# Nanobody mutants against a Rieske 2Fe-2S domain-containing protein

The target is a Rieske 2Fe-2S domain-containing protein from Acidobacteriota.

Target sequence: MVRVTTLTSLPPGTMIPATIDGKDLVICNDQGTVHAFDGLCPHRNGPLWQGNFVDGRIVCPWHAWEFRCDKGCLDYNSDITLTRYPVVIQGDDVFVDA

Starting nanobody, numbered sequentially along its chain: QVQLQESGGGLVQAGGSLRLSCAASGTTVSSSTMGWYRQAPGKEREFVAAILDDRYIFYADSVKGRFTISRDNAKNTVYLQMNSLKPEDTAVYYCAVKSFDTRLRELYVYWGQGTQVTVSS

All structures and binding effects described here are computed predictions, not measurements.

## A to V at position 50, F to Y at position 58

Changing A to V at position 50 and F to Y at position 58, both in CDR2, is computed to be favorable, and this mutant becomes the parent. V50, like the smaller alanine, rests against target Y76. Y58 keeps target L74, Y76 and N77, gives up I80, and hydrogen-bonds to N77. Either edit could supply the gain.

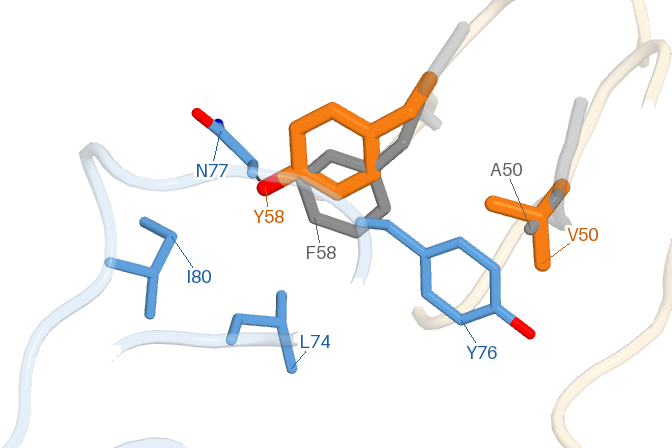
A to V at position 50 and F to Y at position 58 beside target L74, Y76, N77 and I80, with old side chains gray, new ones orange and target residues blue. The close-ups each come from a single predicted structure, whose polar contacts are dashed; the description keeps to bonds found in a majority of the models.

## V to F at position 50, E to S at position 106

V to F at position 50, with E to S at position 106 in CDR3, is computed to be unfavorable. Binder positions 50 and 52 both lose their packing against target Y76, while position 106 only grazes target N52 before and after. The phenylalanine may be too bulky, although the edits are not separated.

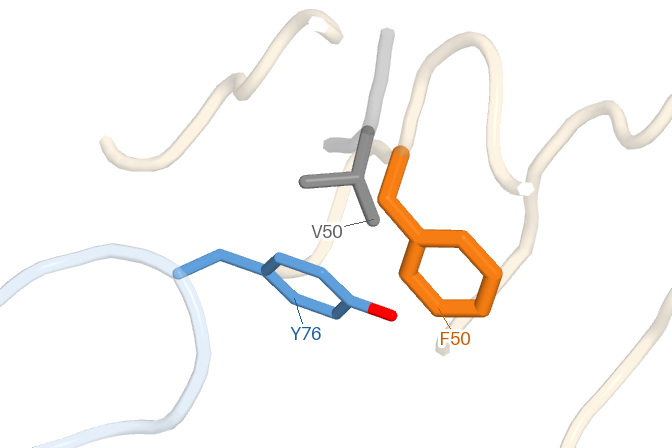
V to F at position 50, with target Y76.

## F to V at position 100

In CDR3, F to V at position 100 is computed to be strongly unfavorable. The parent's ring lies against target G51, N52, V59 and P61, and the mutant has no reliable binding pose. With its neighbors unchanged, valine probably covers too little of this patch.

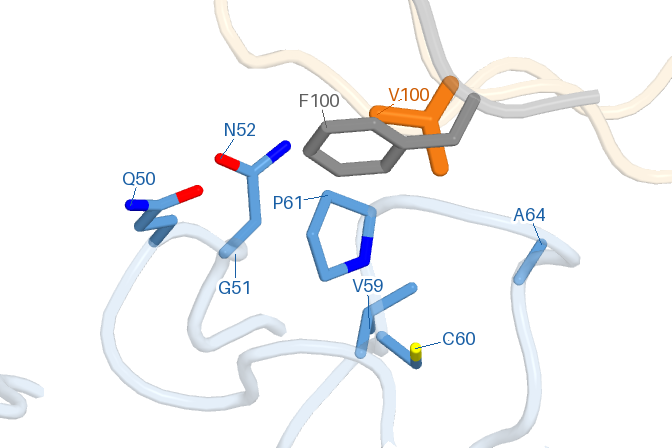
F to V at position 100, with target G51, N52, V59 and P61.

## D to E at position 54

D to E at position 54 in CDR2 is computed to be neutral, and the parent is kept. Neither acidic side chain makes a lasting contact with the target.

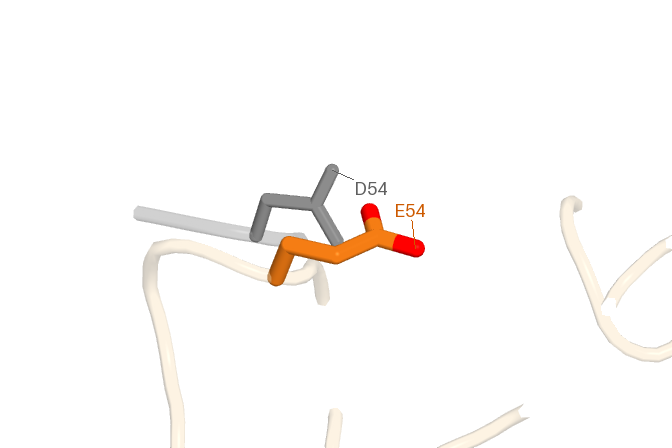
D to E at position 54, with no target residue close enough to draw.

## Y to I at position 56

Replacing Y with I at position 56 in CDR2 is computed to be unfavorable. Tyrosine touches target W65 and I80; isoleucine retains only W65, while binder Y58 picks up I80. Binder Y37 and D53 lose hydrogen bonds to target Y76 and H43, respectively, and binder L52 leaves target L74. The ring may help seat the surrounding residues.

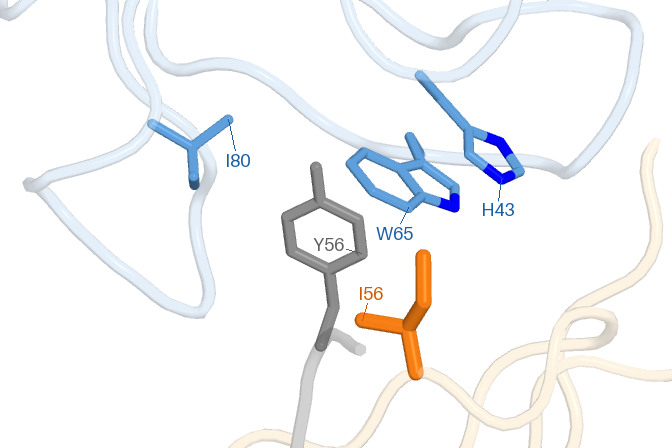
Y to I at position 56, with target H43, W65 and I80.

## R to Y at position 105

The CDR3 edit R to Y at position 105 is computed to be strongly unfavorable. Arginine hydrogen-bonds to the backbone of target W49 and G51 and lies against Q50, while its own backbone bonds to N52. The mutant cannot be placed with confidence, plausibly because tyrosine lacks arginine's flexible reach and multiple hydrogen-bond donors.

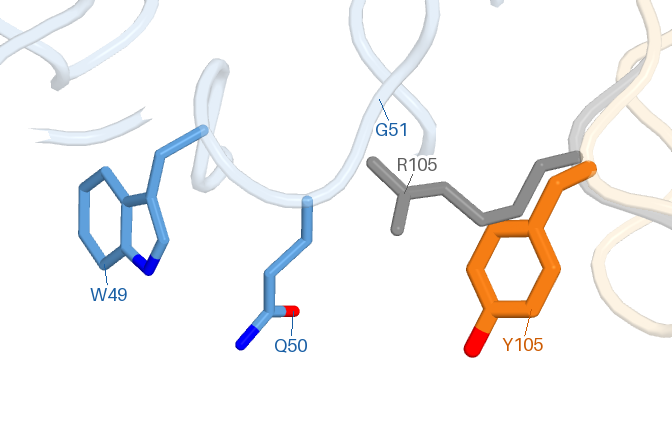
R to Y at position 105, with target W49, Q50 and G51.

## L to F at position 107

L to F at position 107 in CDR3 is computed to be neutral and is not adopted. The ring keeps leucine's contacts with target V59 and E66 and adds V54 and A64. The site accepts a larger nonpolar group, but the wider contact brings no evident gain.

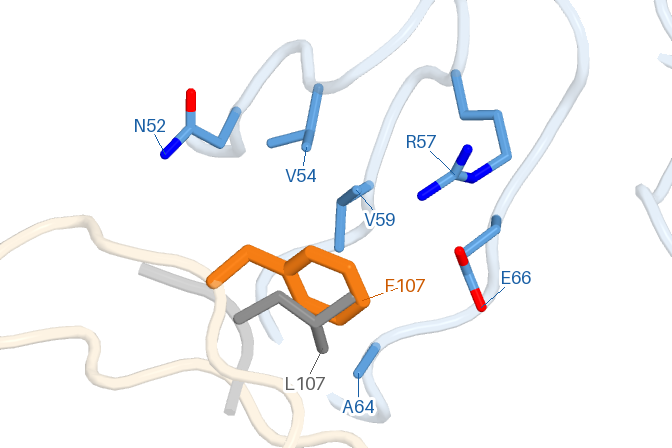
L to F at position 107, with target V54, V59, A64 and E66.

## V to L at position 50, R to L at position 105

Together, V to L at position 50 and R to L at position 105 are computed to be strongly unfavorable, leaving no dependable pose. Leucine enlarges the side chain facing target Y76 and, at position 105, cannot reproduce arginine's bonds to the backbone of target W49 and G51. The earlier tyrosine mutant makes the loss of arginine a likely contributor.

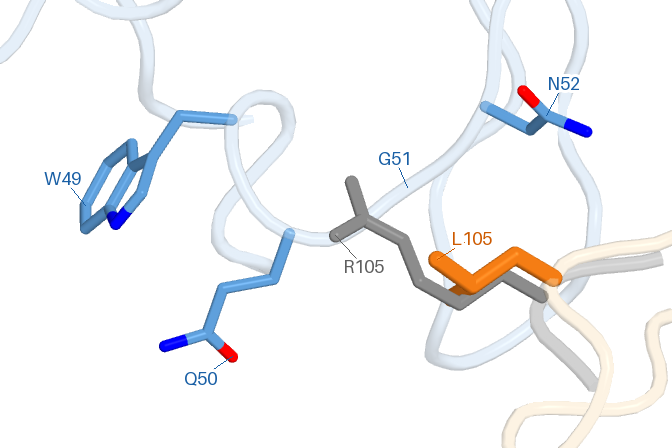
R to L at position 105, with target W49, Q50, G51 and N52.

## D to R at position 53

Changing D to R at position 53 in CDR2 is computed to be strongly unfavorable. Aspartate hydrogen-bonds to target H43 and forms a salt bridge with R44. The mutant's placement is uncertain, but a long, positive side chain near target R44 would be expected to turn attraction into repulsion.

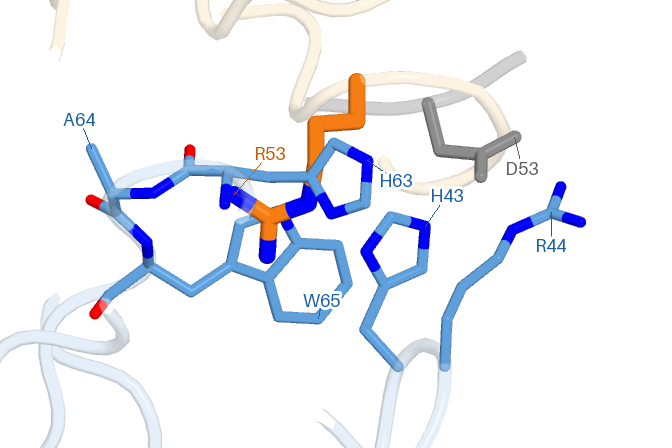
D to R at position 53, laid onto the parent's pose, with target H43, R44 and H63.

## L to R at position 52

L to R at position 52 in CDR2 is computed to be strongly unfavorable, and no trustworthy pose emerges. Leucine sits among target W65, L74 and Y76. Burying a charge in this hydrophobic cluster is probably costly.

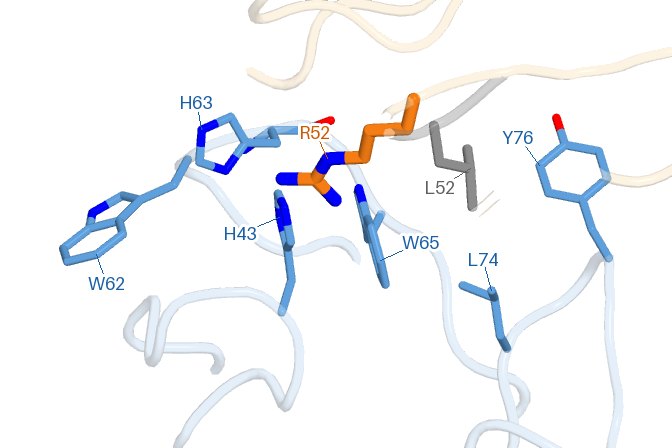
L to R at position 52, laid onto the parent's pose, with target W65, L74 and Y76.

## L to Y at position 107

For L to Y at position 107, the effect is computed to be unfavorable. Tyrosine keeps target V59, reaches N52 and A64, and hydrogen-bonds to E66, which leucine simply lies against. However, binder F100 loses target V59, and binder R105 loses its bonds to the target backbone at W49 and G51. Since phenylalanine is tolerated, accommodating the hydroxyl may be what disturbs the loop.

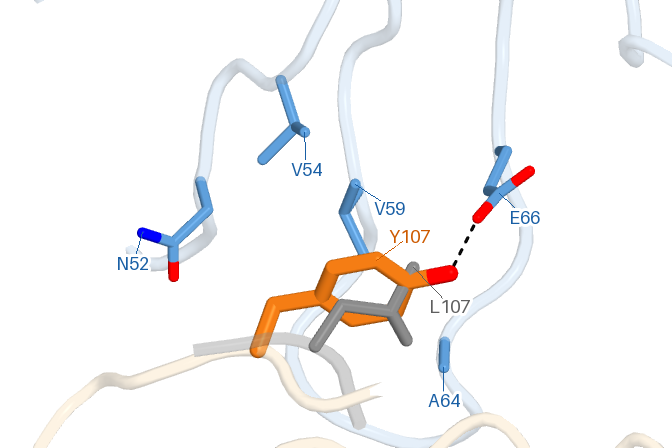
L to Y at position 107, with target N52, V59, A64 and E66.

## D to V at position 53, F to V at position 100, L to F at position 107

The combination of D to V at position 53, F to V at position 100 and L to F at position 107 is computed to be favorable, and all are carried into the new parent. V53 lies against target H63, while binder D54 takes over the hydrogen bond to H43 and the salt bridge with R44. V100 touches target P61 and A64, and F107 spans N52, V54, V59, A64 and E66. The gain comes despite lost contacts between binder Y37, L52 and R105 and target Y76, L74 and W49, respectively.

Alone, V100 is strongly unfavorable and F107 neutral in the predictions. One reading is that F107 now covers N52 and V59 in place of the ring at position 100, though V53 may also contribute.

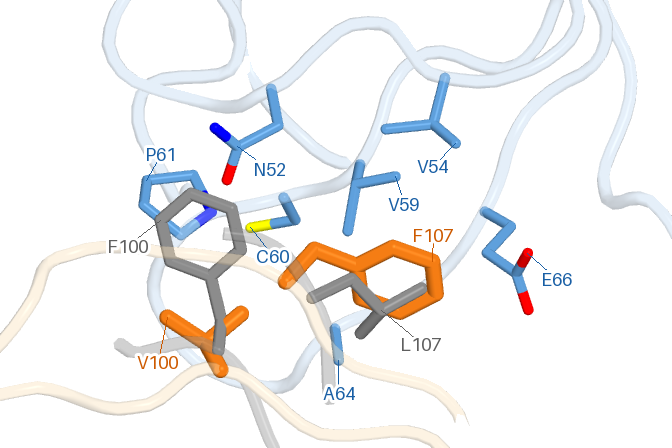
F to V at position 100 and L to F at position 107, with target N52, V54, V59, P61, A64 and E66.

## T to Y at position 33, Y to F at position 58

T to Y at position 33 in CDR1, paired with Y to F at position 58, is computed to be strongly unfavorable. Threonine only brushes target H63, A64 and Y76, whereas Y33 presses against Y76 and hydrogen-bonds to it and E66. F58 keeps tyrosine's contacts and adds target I80. Yet binder L52 and K98 both lose their hold on target Y76, suggesting that Y33 displaces useful partners, although neither edit is isolated.

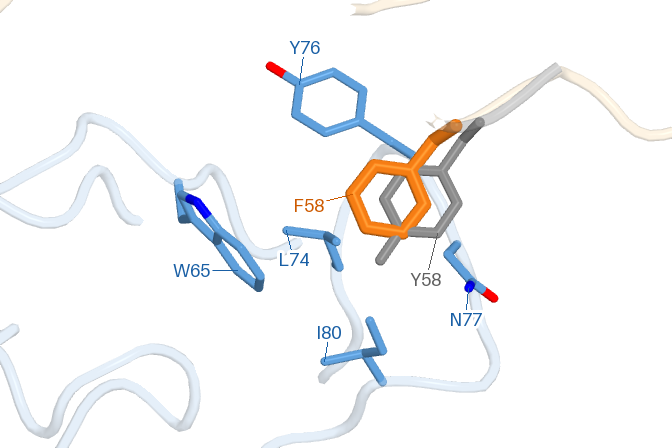
Y to F at position 58, with target L74, Y76, N77 and I80.

## V to P at position 53

V to P at position 53 is computed to be strongly unfavorable. Valine's packing against target H63 dwindles to a glancing contact. That seems too little to explain the outcome, and proline may also strain the CDR2 backbone.

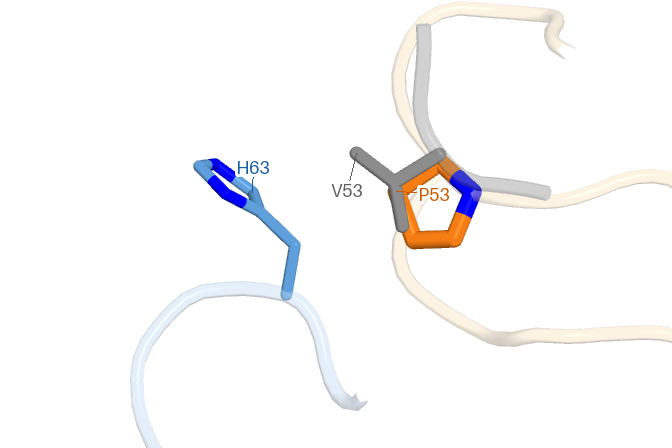
V to P at position 53, with target H63.

## D to E at position 54

On the current parent, D to E at position 54 is computed to be neutral, and aspartate stays. Both residues hydrogen-bond to target H43 and form a salt bridge with R44, so the acidic group appears to matter more than its exact reach.

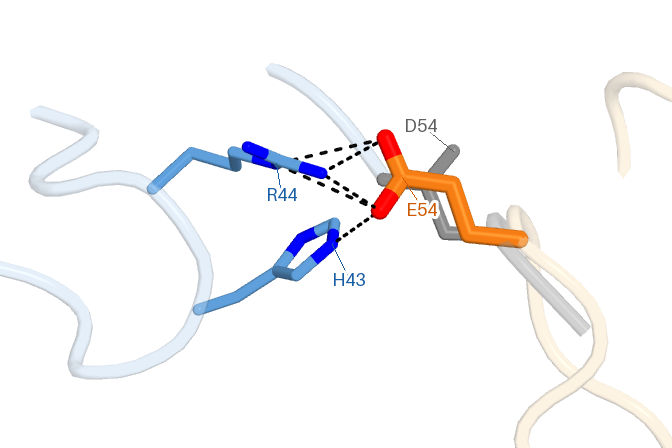
D to E at position 54, with target H43 and R44.

## D to G at position 54, Y to N at position 56, Y to I at position 58

Editing D to G at position 54, Y to N at position 56 and Y to I at position 58 is computed to be strongly unfavorable, with no credible pose. The edits remove the acid facing target H43 and R44, the ring against H43 and W65, and the ring against L74, Y76 and N77. Their individual costs are unknown.

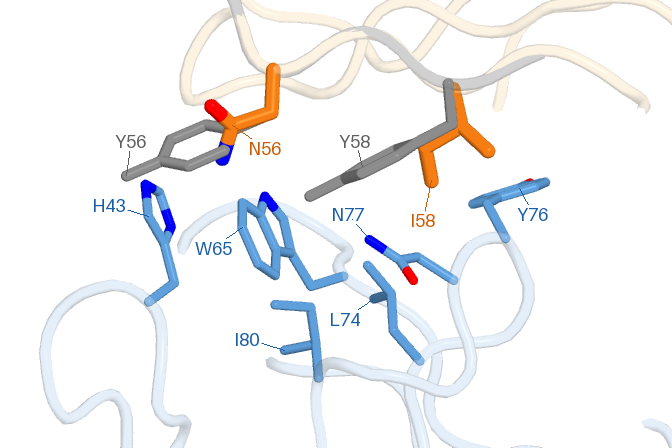
Y to N at position 56 and Y to I at position 58, laid onto the parent's pose, with target H43, W65, L74, Y76 and N77.

## S to F at position 99

In CDR3, S to F at position 99 is computed to be favorable, and the mutant becomes the parent. Both side chains merely skim target A64, so direct contacts do not explain the gain. An effect on the loop's shape is possible.

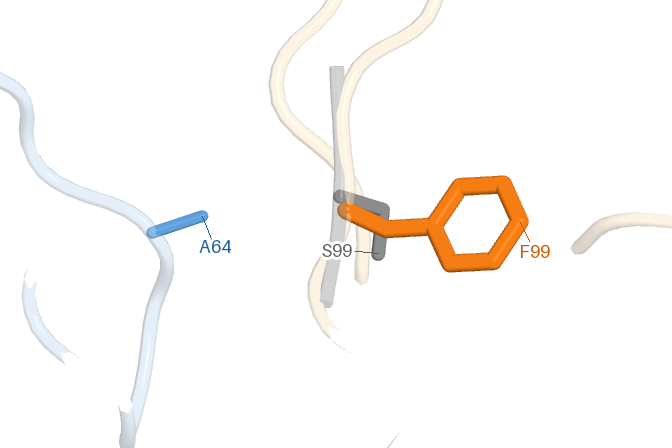
S to F at position 99, with target A64.

## V to Y at position 100

V to Y at position 100 is computed to be unfavorable. Tyrosine keeps target P61 and trades A64 for G51 and N52. With binder F107 already against target N52, another ring may compete for space, which would fit the earlier preference for F100 when position 107 holds leucine.

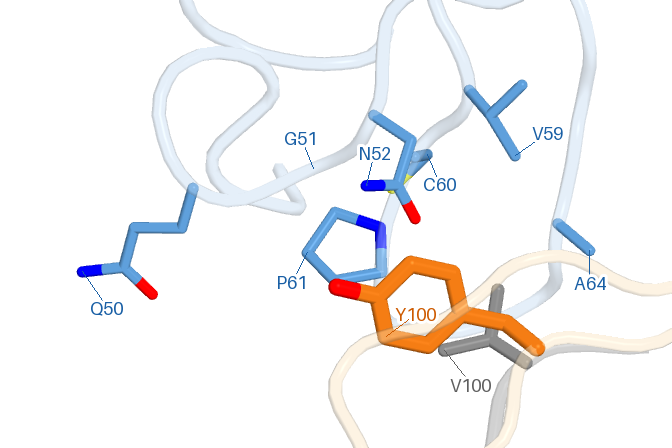
V to Y at position 100, with target G51, N52, P61 and A64.

## L to T at position 52, D to N at position 54, Y to W at position 58

Combining L to T at position 52, D to N at position 54 and Y to W at position 58 is computed to be strongly unfavorable, and the pose is unresolved. Threonine offers less nonpolar surface to target W65 and Y76, asparagine lacks the charge that pairs with R44, and tryptophan may crowd L74, Y76 and N77. Any of these could contribute.

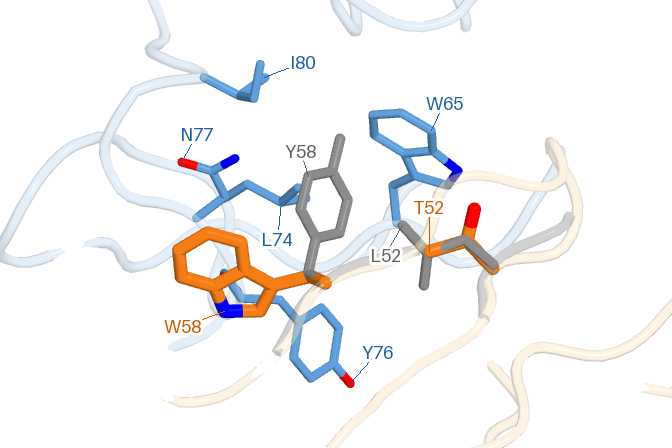
L to T at position 52 and Y to W at position 58, laid onto the parent's pose, with target W65, L74, Y76 and N77.

## The resulting design and the target's preferences

The best design is the parent formed by S to F at position 99, carrying V50, V53, Y58, F99, V100 and F107. Its predicted binding is far more favorable than that of the starting nanobody, with moderate confidence in the modelled interface.

Final sequence: QVQLQESGGGLVQAGGSLRLSCAASGTTVSSSTMGWYRQAPGKEREFVAVILVDRYIYYADSVKGRFTISRDNAKNTVYLQMNSLKPEDTAVYYCAVKFVDTRLREFYVYWGQGTQVTVSS

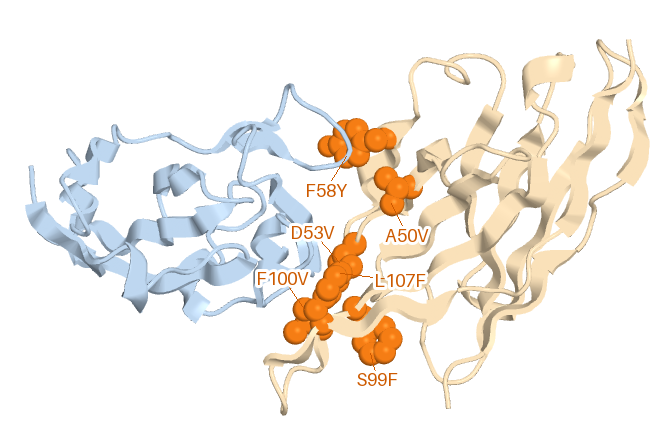
The final complex, with the target pale blue, the binder pale orange and side chains that differ from the start as orange spheres.

The predictions favor nonpolar and aromatic cover for target W65, L74 and Y76, supplied by binder F47, V50, L52, Y56 and Y58. Target H43 and R44 suit an acid, either D or E at binder position 54, with V53 against target H63. Binder K98 pairs with target E66 and hydrogen-bonds to Y76, although it lies near the like charge of R57 and is never varied.

Along CDR3, the predictions favor arginine at position 105, which in the final model hydrogen-bonds to target Q50 and, through its backbone, N52. They also favor a small V100 at target P61 and A64 together with F107 across V54 and V59, a pairing tested alongside V53. F99 is favored for reasons that remain unclear.

The edits to avoid, as computed, are arginine at binder positions 52 or 53, proline at 53, isoleucine at 56, replacing R105, tyrosine at 107, and tyrosine at 100 beside F107. Shrinking position 100 without accompanying edits is also disfavored. Larger residues at positions 33 and 50 are suspect, though they appear only in combined mutants.